Amino acid replacements in a minibinder against a DUF1349 domain-containing protein

Target, DUF1349 domain-containing protein: MIKATDFYWINEPQNWSREGGALSVTTDEKTDFWNKTWYGFERFSGHFFGIDVTGDFTFQVKVRAGFSALYDQAGVMFLADQNHWLKAGVELNDGAPAIGSVLTINHSDWATGIFPDGVEAFSMRLTRKGENLRLQYSTDGKNWPLLRLAHFPTFKKYAVGVMCCTPERGGLSVQFEDLWLTAAIDKDLHDLS

Starting binder: SSELINAIVELAEEKGFSYPIFLDDDGKLAVEVEAESEEEIEEAFGDLEGYDELKALIRFKKR

A model of the two together, with the target as the first chain:
């Protein structure tokens, strides 16, 4: 059973608005979430808009963004603190959008995958069930491929929500629609609906 | 408030209703409850303390 609070910002962007149930964000300059791996730096300056939760849940959102510079990214985020979090979504790498995730348990673990060209909007679905996180995405709202299955240590509470970052610039426009928090989906792991 | 939202969710789960939490057009939390009618919602939730306030946080969806 979920127990939720109100939505709030971590690193509130200078420019954002809400209209018709949609959240619109313009990213600030040089924003990121990363812990050490490869680059050696720690960054926790990305924009997060989320809600505290203490139980099992599914969080879902639809995302639109004009990815144009290296590492432009938008998607979902789940966190307990600055050293324990998971971000996932689409990120522009090497001139093309990629679907990926970063699991941070003190150090960041980055995985990437191929994402179709020409997709204007995509959806992310994150499910917590015990110490398991199940990440899925969709480009059609009907089929939800598994992106990542990960262990995440137990904490007293977590936050879940949306994130966006522009590590190499500012001014990415992102729209988040249909933010939806519900009881954890009770579908088999390979039921991709 | 989040306390009212959580009370709705708790009772919905106990009684077997769906209960997605969403952001409404004003940016406030609300709960969607799927039921046969608004009367079913009133029958299930109407005895809760503060129901008049809670009712404003429930969006009815016909099953």
């Amino acid at each position: 059973m979920i127990k939720a609070t109100d939505f709030y910002w971590i690193n509130e962007p200078q420019n954002w608005s809400r209209e018709g149930g949609a959240l619109s964000v313009t990213t600030d300059e040089k924003t990121d979430f990363w812990n050490k791996t490869w680059y050696g730096f720690e960054r926790f300056s990305g924009h997060f808009f989320g809600i505290d939760v203490t139980g099992d849940f599914t969080f879902q959102v639809k995302v639109r963004a004009g990815f144009s510079a290296l590492y432009d990214q938008a998607g979902v985020m789940f966190l307990a603190d600055q050293n324990h979090w998971l971000k996932a979504g689409v990120e522009l790498n090497d001139g093309a959008p990629a679907i990926g995730s970063v699991l941070t348990i003190n150090h960041s673990d980055w995985a990437t995958g191929i994402f179709p060209d020409g997709v204007e909007a995509f959806s992310m679905r994150l499910t917590r069930k015990g110490e398991n996180l199940r990440l899925q995405y969709s480009t059609d709202g009907k089929n939800w491929p598994l992106l990542r299955l990960a262990h995440f240590p137990t904490f007293k509470k977590y936050a879940v929500g949306v994130m966006c970052c522009t590590p190499e610039r500012g001014g990415l426009s992102v729209q988040f629609e249909d933010l939806w928090l519900t009881a954890a989906i009770d579908k088999d792991l390979h039921d991709l609906s | 408030s989040s306390e009212l939202i959580n009370a709705i969710v708790e009772l919905a789960e106990e009684k077997g209703f769906s209960y997605p939490i969403f952001l409404d057009d004003d940016g406030k939390l609300a709960v969607e409850v799927e039921a046969e009618s608004e009367e079913e919602i009133e029958e299930a939730f109407g005895d809760l303390e503060g129901y008049d306030e809670l009712k404003a946080l429930i969006r009815f969806k016909k099953r």

All structures and binding effects described here, however plausible, are computed predictions rather than measurements.

For the Asp25Glu mutant, the predicted binding affinity improves. In a binder loop, Asp25 only grazes target Gly20 and Gly21, whereas Glu25 forms a backbone-to-backbone hydrogen bond with Gly20. The charge is unchanged, so the longer side chain may help by letting the loop settle against the target. This mutant becomes the template.

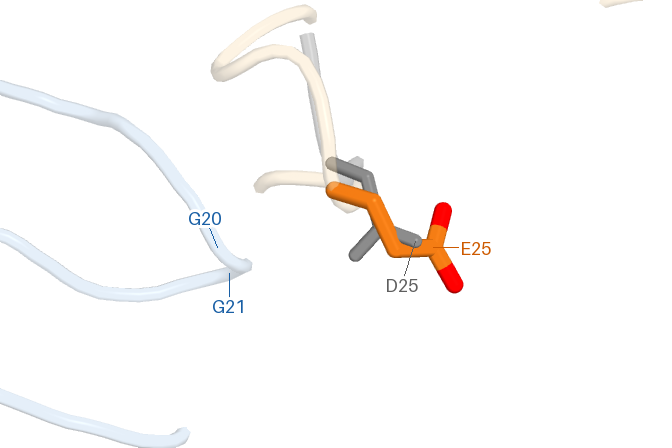
Asp25Glu beside target Gly20 and Gly21, with the old side chain gray, the new one orange and target residues blue. Each close-up shows one of several predicted models, with close polar atoms joined by dashes; a bond that most other predictions lack is treated as absent in the text.

Under the double replacement Tyr19Trp and Glu32Val, interaction with the target is predicted to be strongly disfavoured. In the template, Tyr19 on the binder's first strand rests against target Ala183, and Glu32 on the second against target Trp180. The mutant cannot be placed reliably on the target, and the two effects cannot be separated.

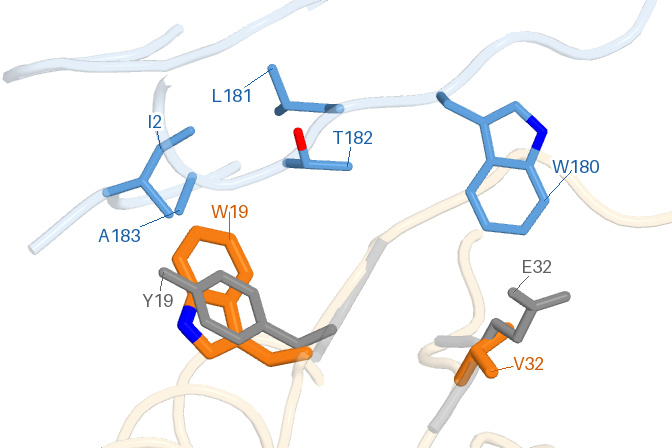
Tyr19Trp and Glu32Val with target Ile2 and Trp180 to Ala183.

Predicted binding to the target under Lys28Glu is improved. Neither residue at this second-strand position makes a lasting target contact, so the contacts do not explain the gain, though the charge reversal could act at longer range. Glu28 joins the template.

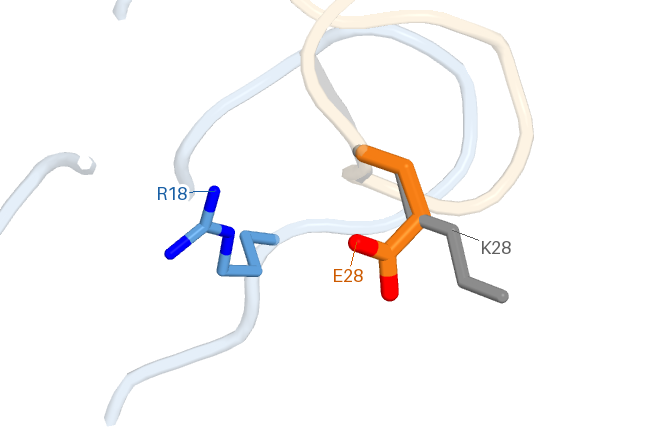
Lys28Glu with target Arg18.

With Asn6Glu and Asp24Glu, predicted binding goes down sharply. Asn6, in the binder's first helix, lies against target Lys3 and Ala4 and hydrogen-bonds to the Ala4 backbone, while binder Asp24 pairs its backbone with target Gly21. No dependable binding mode emerges for the mutant. Glutamate lacks asparagine's hydrogen-bond-donating amide, which may matter, but either replacement could be responsible.

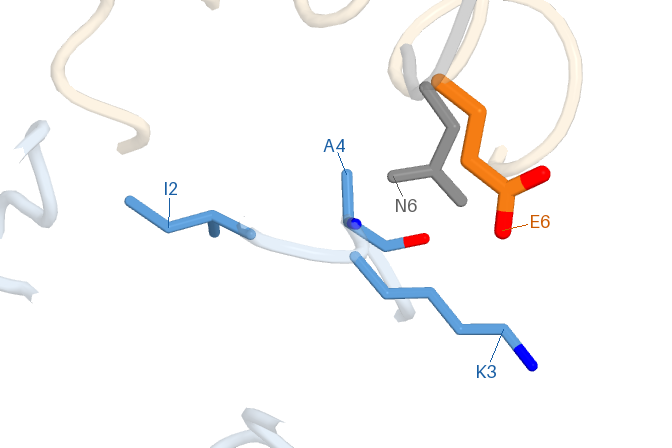
Asn6Glu with target Ile2, Lys3 and Ala4.

As a result of Glu32Thr, predicted affinity decreases steeply. Glu32 packs against target Trp180, whereas the mutant has no well-defined position on the target. Threonine, like the valine tried earlier, branches close to the backbone, and this shape may fit poorly beside the indole ring.

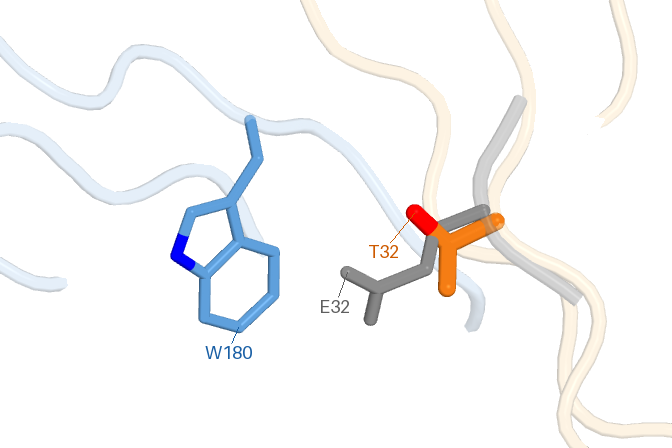
Glu32Thr with target Trp180.

The Asn6Tyr and Val9Met mutant is predicted to leave the binder less able to bind the target. The binder shifts: Tyr6 trades target Lys3 and Ala4 for Asp52, Val53 and Thr54, hydrogen-bonding to the Val53 backbone. Its helix neighbour Met9 brushes target Asp56, where Val9 brushed Ile2. New hydrogen bonds from binder Ser1 and Ser2 to target Lys3 and Thr5 apparently do not compensate, and the template is retained.

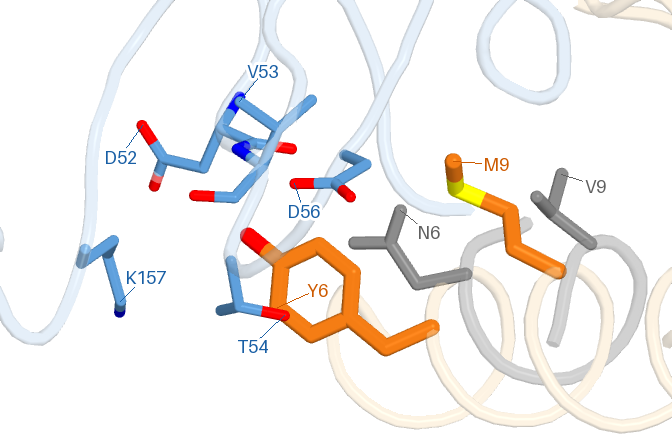
Asn6Tyr and Val9Met with target Asp52, Val53, Thr54 and Asp56, the old binder laid onto the new pose.

For the Pro20Leu and Ile21Trp mutant, the computed affinity declines severely. In the template's first strand, Pro20 contacts target Trp180 and Thr182, and Ile21 both packs against target Leu181 and pairs with its backbone. The mutant yields no trustworthy complex. Two larger side chains may crowd this strand pairing, although neither is tested alone.

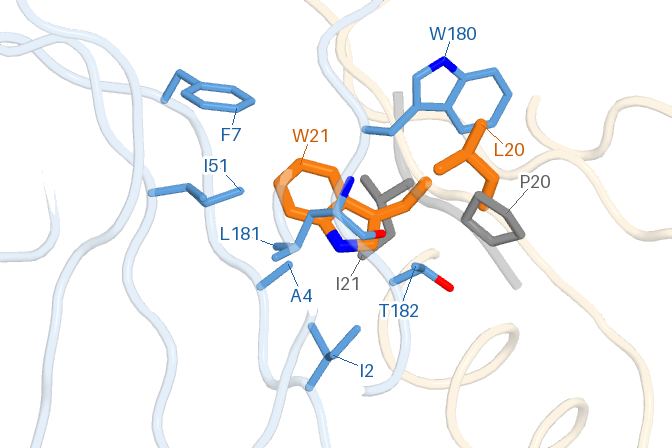
Pro20Leu and Ile21Trp laid onto the earlier design's pose, with target Phe7, Ile51, Trp180, Leu181 and Thr182.

Under Tyr19Trp and Pro20Ala, interaction with the target is expected to be favoured. Tyr19 touches target Ile2 and Ala183, and the larger Trp19 adds Leu181 and Thr182. Ala20 keeps the contact with target Trp180 but gives up Thr182. Broader aromatic packing and a strand freed from proline's constraint could each contribute. The result also suggests that Trp19 was not the sole problem when combined with Val32. Both replacements enter the template.

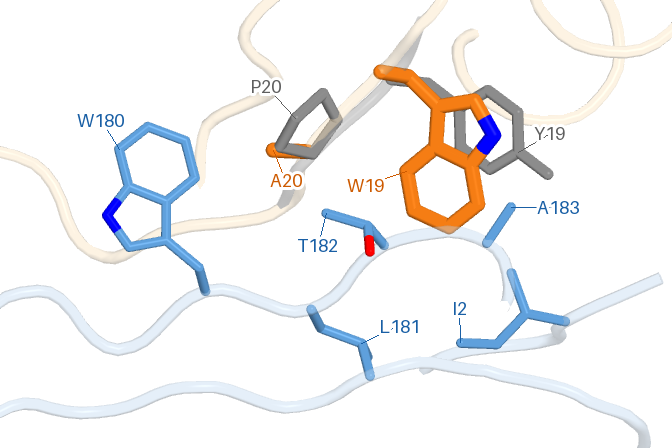
Tyr19Trp and Pro20Ala with target Ile2 and Trp180 to Ala183.

Modelled binding under Asn6Ile and Leu29Arg is greatly impaired. Ile6 loses the hydrogen bond to target Ala4 and scarcely reaches that residue. On the second strand, Leu29 contacts target Asp6, Phe7 and Ile51; Arg29 gives up Ile51 but gains a salt bridge to Asp6 and a hydrogen bond to the Thr5 backbone. Binder Ser2 also leaves target Thr5. The new polar contacts seem unable to offset a loosened helix.

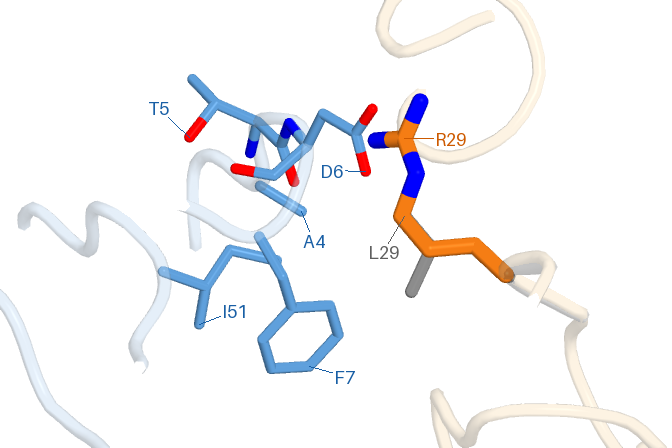
Leu29Arg with target Thr5, Asp6, Phe7 and Ile51.

With Glu25Asp and Glu32Ser, predicted binding stays about level. Asp25 this time retains the backbone hydrogen bond to target Gly20, so that bond does not require glutamate. Ser32, small and unbranched, still contacts target Trp180, suggesting that length and charge are dispensable there. The template is unchanged.

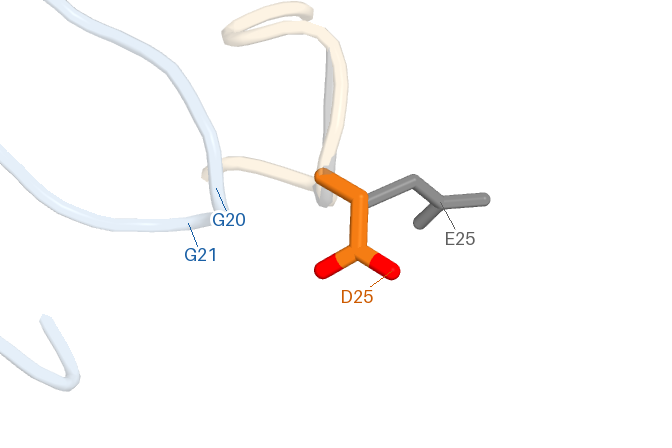
Glu25Asp with target Gly20 and Gly21.

After Glu25Asn, the computed affinity holds. Asn25 makes the same backbone hydrogen bond to target Gly20 as Glu25, consistent with a contact that needs no negative charge. With nothing gained, the template keeps Glu25.

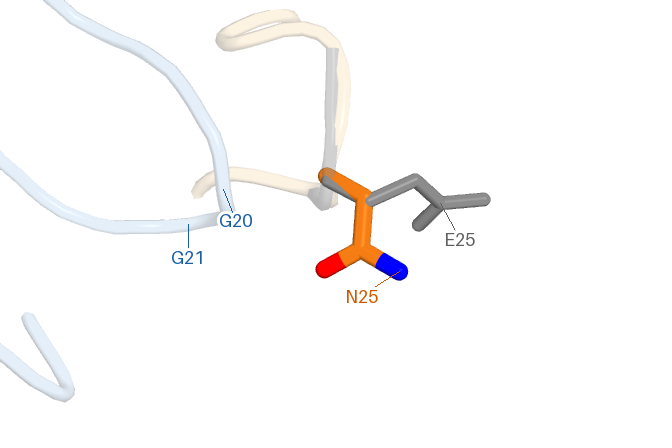
Glu25Asn with target Gly20 and Gly21.

The Asn6Gln and Trp19Glu mutant is expected to be far less able to bind the target. Gln6 preserves much of the role of Asn6, touching target Lys3 and hydrogen-bonding to the backbones of Ile2 and Ala4. Glu19, however, only skims target Ile2 and Thr182, where Trp19 also covered Leu181 and Ala183. Exchanging a broad ring for a charge on this largely nonpolar patch is the likelier cause, though it is not isolated.

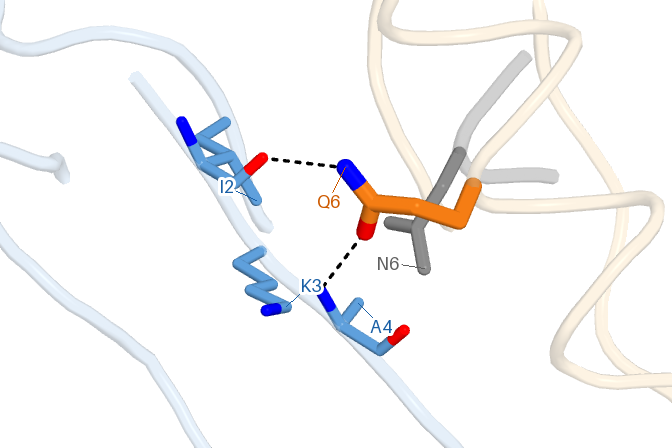
Asn6Gln with target Ile2, Lys3 and Ala4.

For the Ser2Arg and Glu25Val mutant, the modelled affinity declines. Arg2, at the start of the first helix, contacts target Thr5 as serine does, and Val25 keeps the backbone bond to target Gly20. Binder Asn6, however, no longer packs against target Ala4. This hints at a disturbed helix, without showing which replacement is responsible.

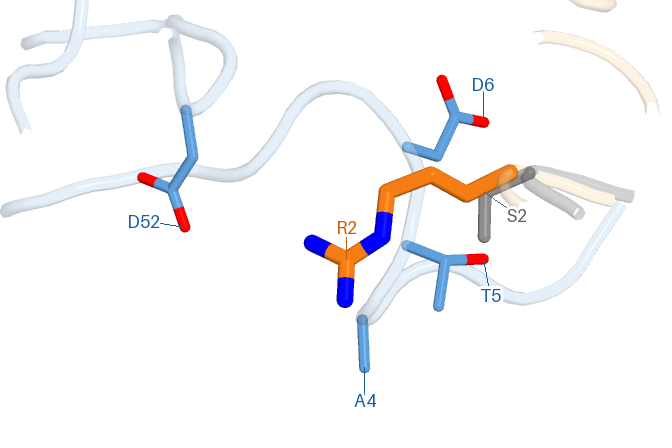
Ser2Arg with target Ala4, Thr5, Asp6 and Asp52.

Under Leu29Gln and Glu32Gln, the interaction is predicted to be favoured. Gln29 relinquishes leucine's contacts with target Asp6 and Ile51, but stays against Phe7 and hydrogen-bonds to the Thr5 backbone. Arg29 made that bond too, in a mutant that also lacked Asn6. Gln32 keeps the packing against target Trp180 without the charge. Either amide may supply the gain, and both join the template.

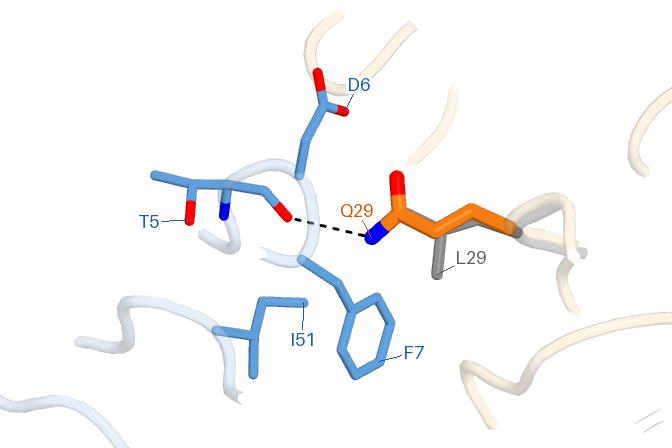
Leu29Gln with target Thr5, Asp6, Phe7 and Ile51.

Predicted binding under Asn6Trp and Gln29Asn is heavily impaired. Trp6 abandons target Lys3 and Ala4 for Val53 and Leu181. The shorter Asn29 contacts and hydrogen-bonds to target Asp6 instead of reaching Thr5 and Phe7. Binder Ser1 and Ile5 gain contacts, but binder Glu10 loses target Met1 and Trp19 loses target Ile2. Together, the replacements appear to disrupt the hold on the target's N-terminal segment.

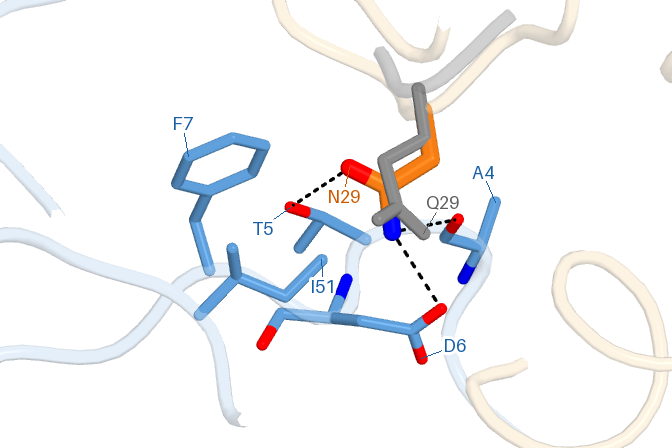
Gln29Asn with target Thr5, Asp6 and Phe7.

With Leu23Val and Glu25Asp, expected binding goes down markedly. Val23 in the first strand still touches target Phe7, but Asp25 loses the hydrogen bond to target Gly20. Two more bonds disappear, from binder Asp24 to target Gly21 and from binder Gly27 to target Arg18. Because Asp25 was tolerated alongside Ser32, the shorter, branched valine may be what displaces the turn, alone or together with Asp25.

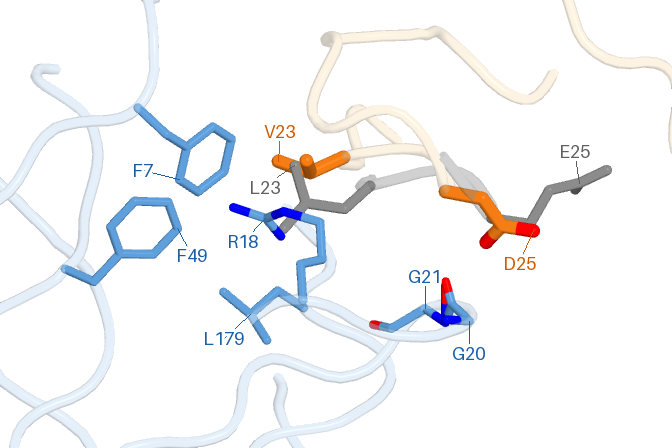
Leu23Val and Glu25Asp with target Phe7, Arg18, Gly20 and Gly21.

The best design is the last template, carrying Tyr19Trp, Pro20Ala, Asp25Glu, Lys28Glu, Leu29Gln and Glu32Gln. It is predicted to bind far better than the starting binder, with a confidently modelled interface.

Final binder: SSELINAIVELAEEKGFSWAIFLDEDGEQAVQVEAESEEEIEEAFGDLEGYDELKALIRFKKR

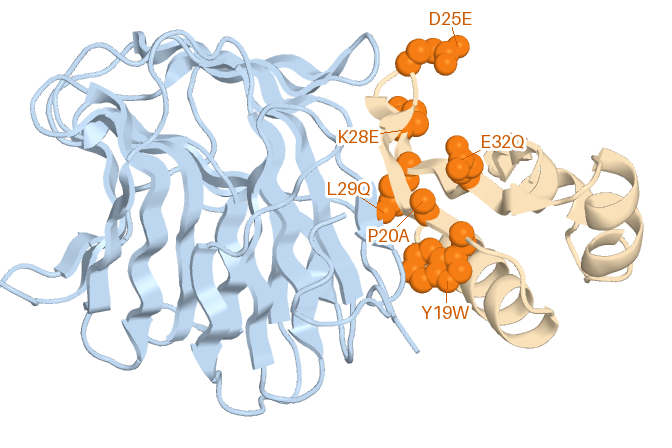
The final complex, with the target pale blue, the binder pale orange and side chains that differ from the start as orange spheres.

The predictions favour a binder that pairs backbones with this target, through Ile21 to target Leu181, Asp24 to target Gly21 and Glu25 to target Gly20, while the Gly27 backbone bonds to target Arg18. Around these, they favour a large aromatic residue at binder position 19 over target Ile2, Thr182 and Ala183, alanine at 20 beside target Trp180, and leucine at 23 against target Phe7. Binder position 32 accepts unbranched polar residues against Trp180, position 25 accepts glutamate or asparagine, and position 28 prefers glutamate to lysine. The target's N-terminal backbone is best met by amides, with binder Asn6 bonding to Ala4 and Gln29 to Thr5.

The predictions disfavour threonine at binder position 32, and every mutant that replaces Asn6 fares worse, although always with a second replacement. On similarly paired evidence, they caution against valine at 23 or 32, added bulk at 20 and 21, glutamate at 19, and arginine or asparagine at 29.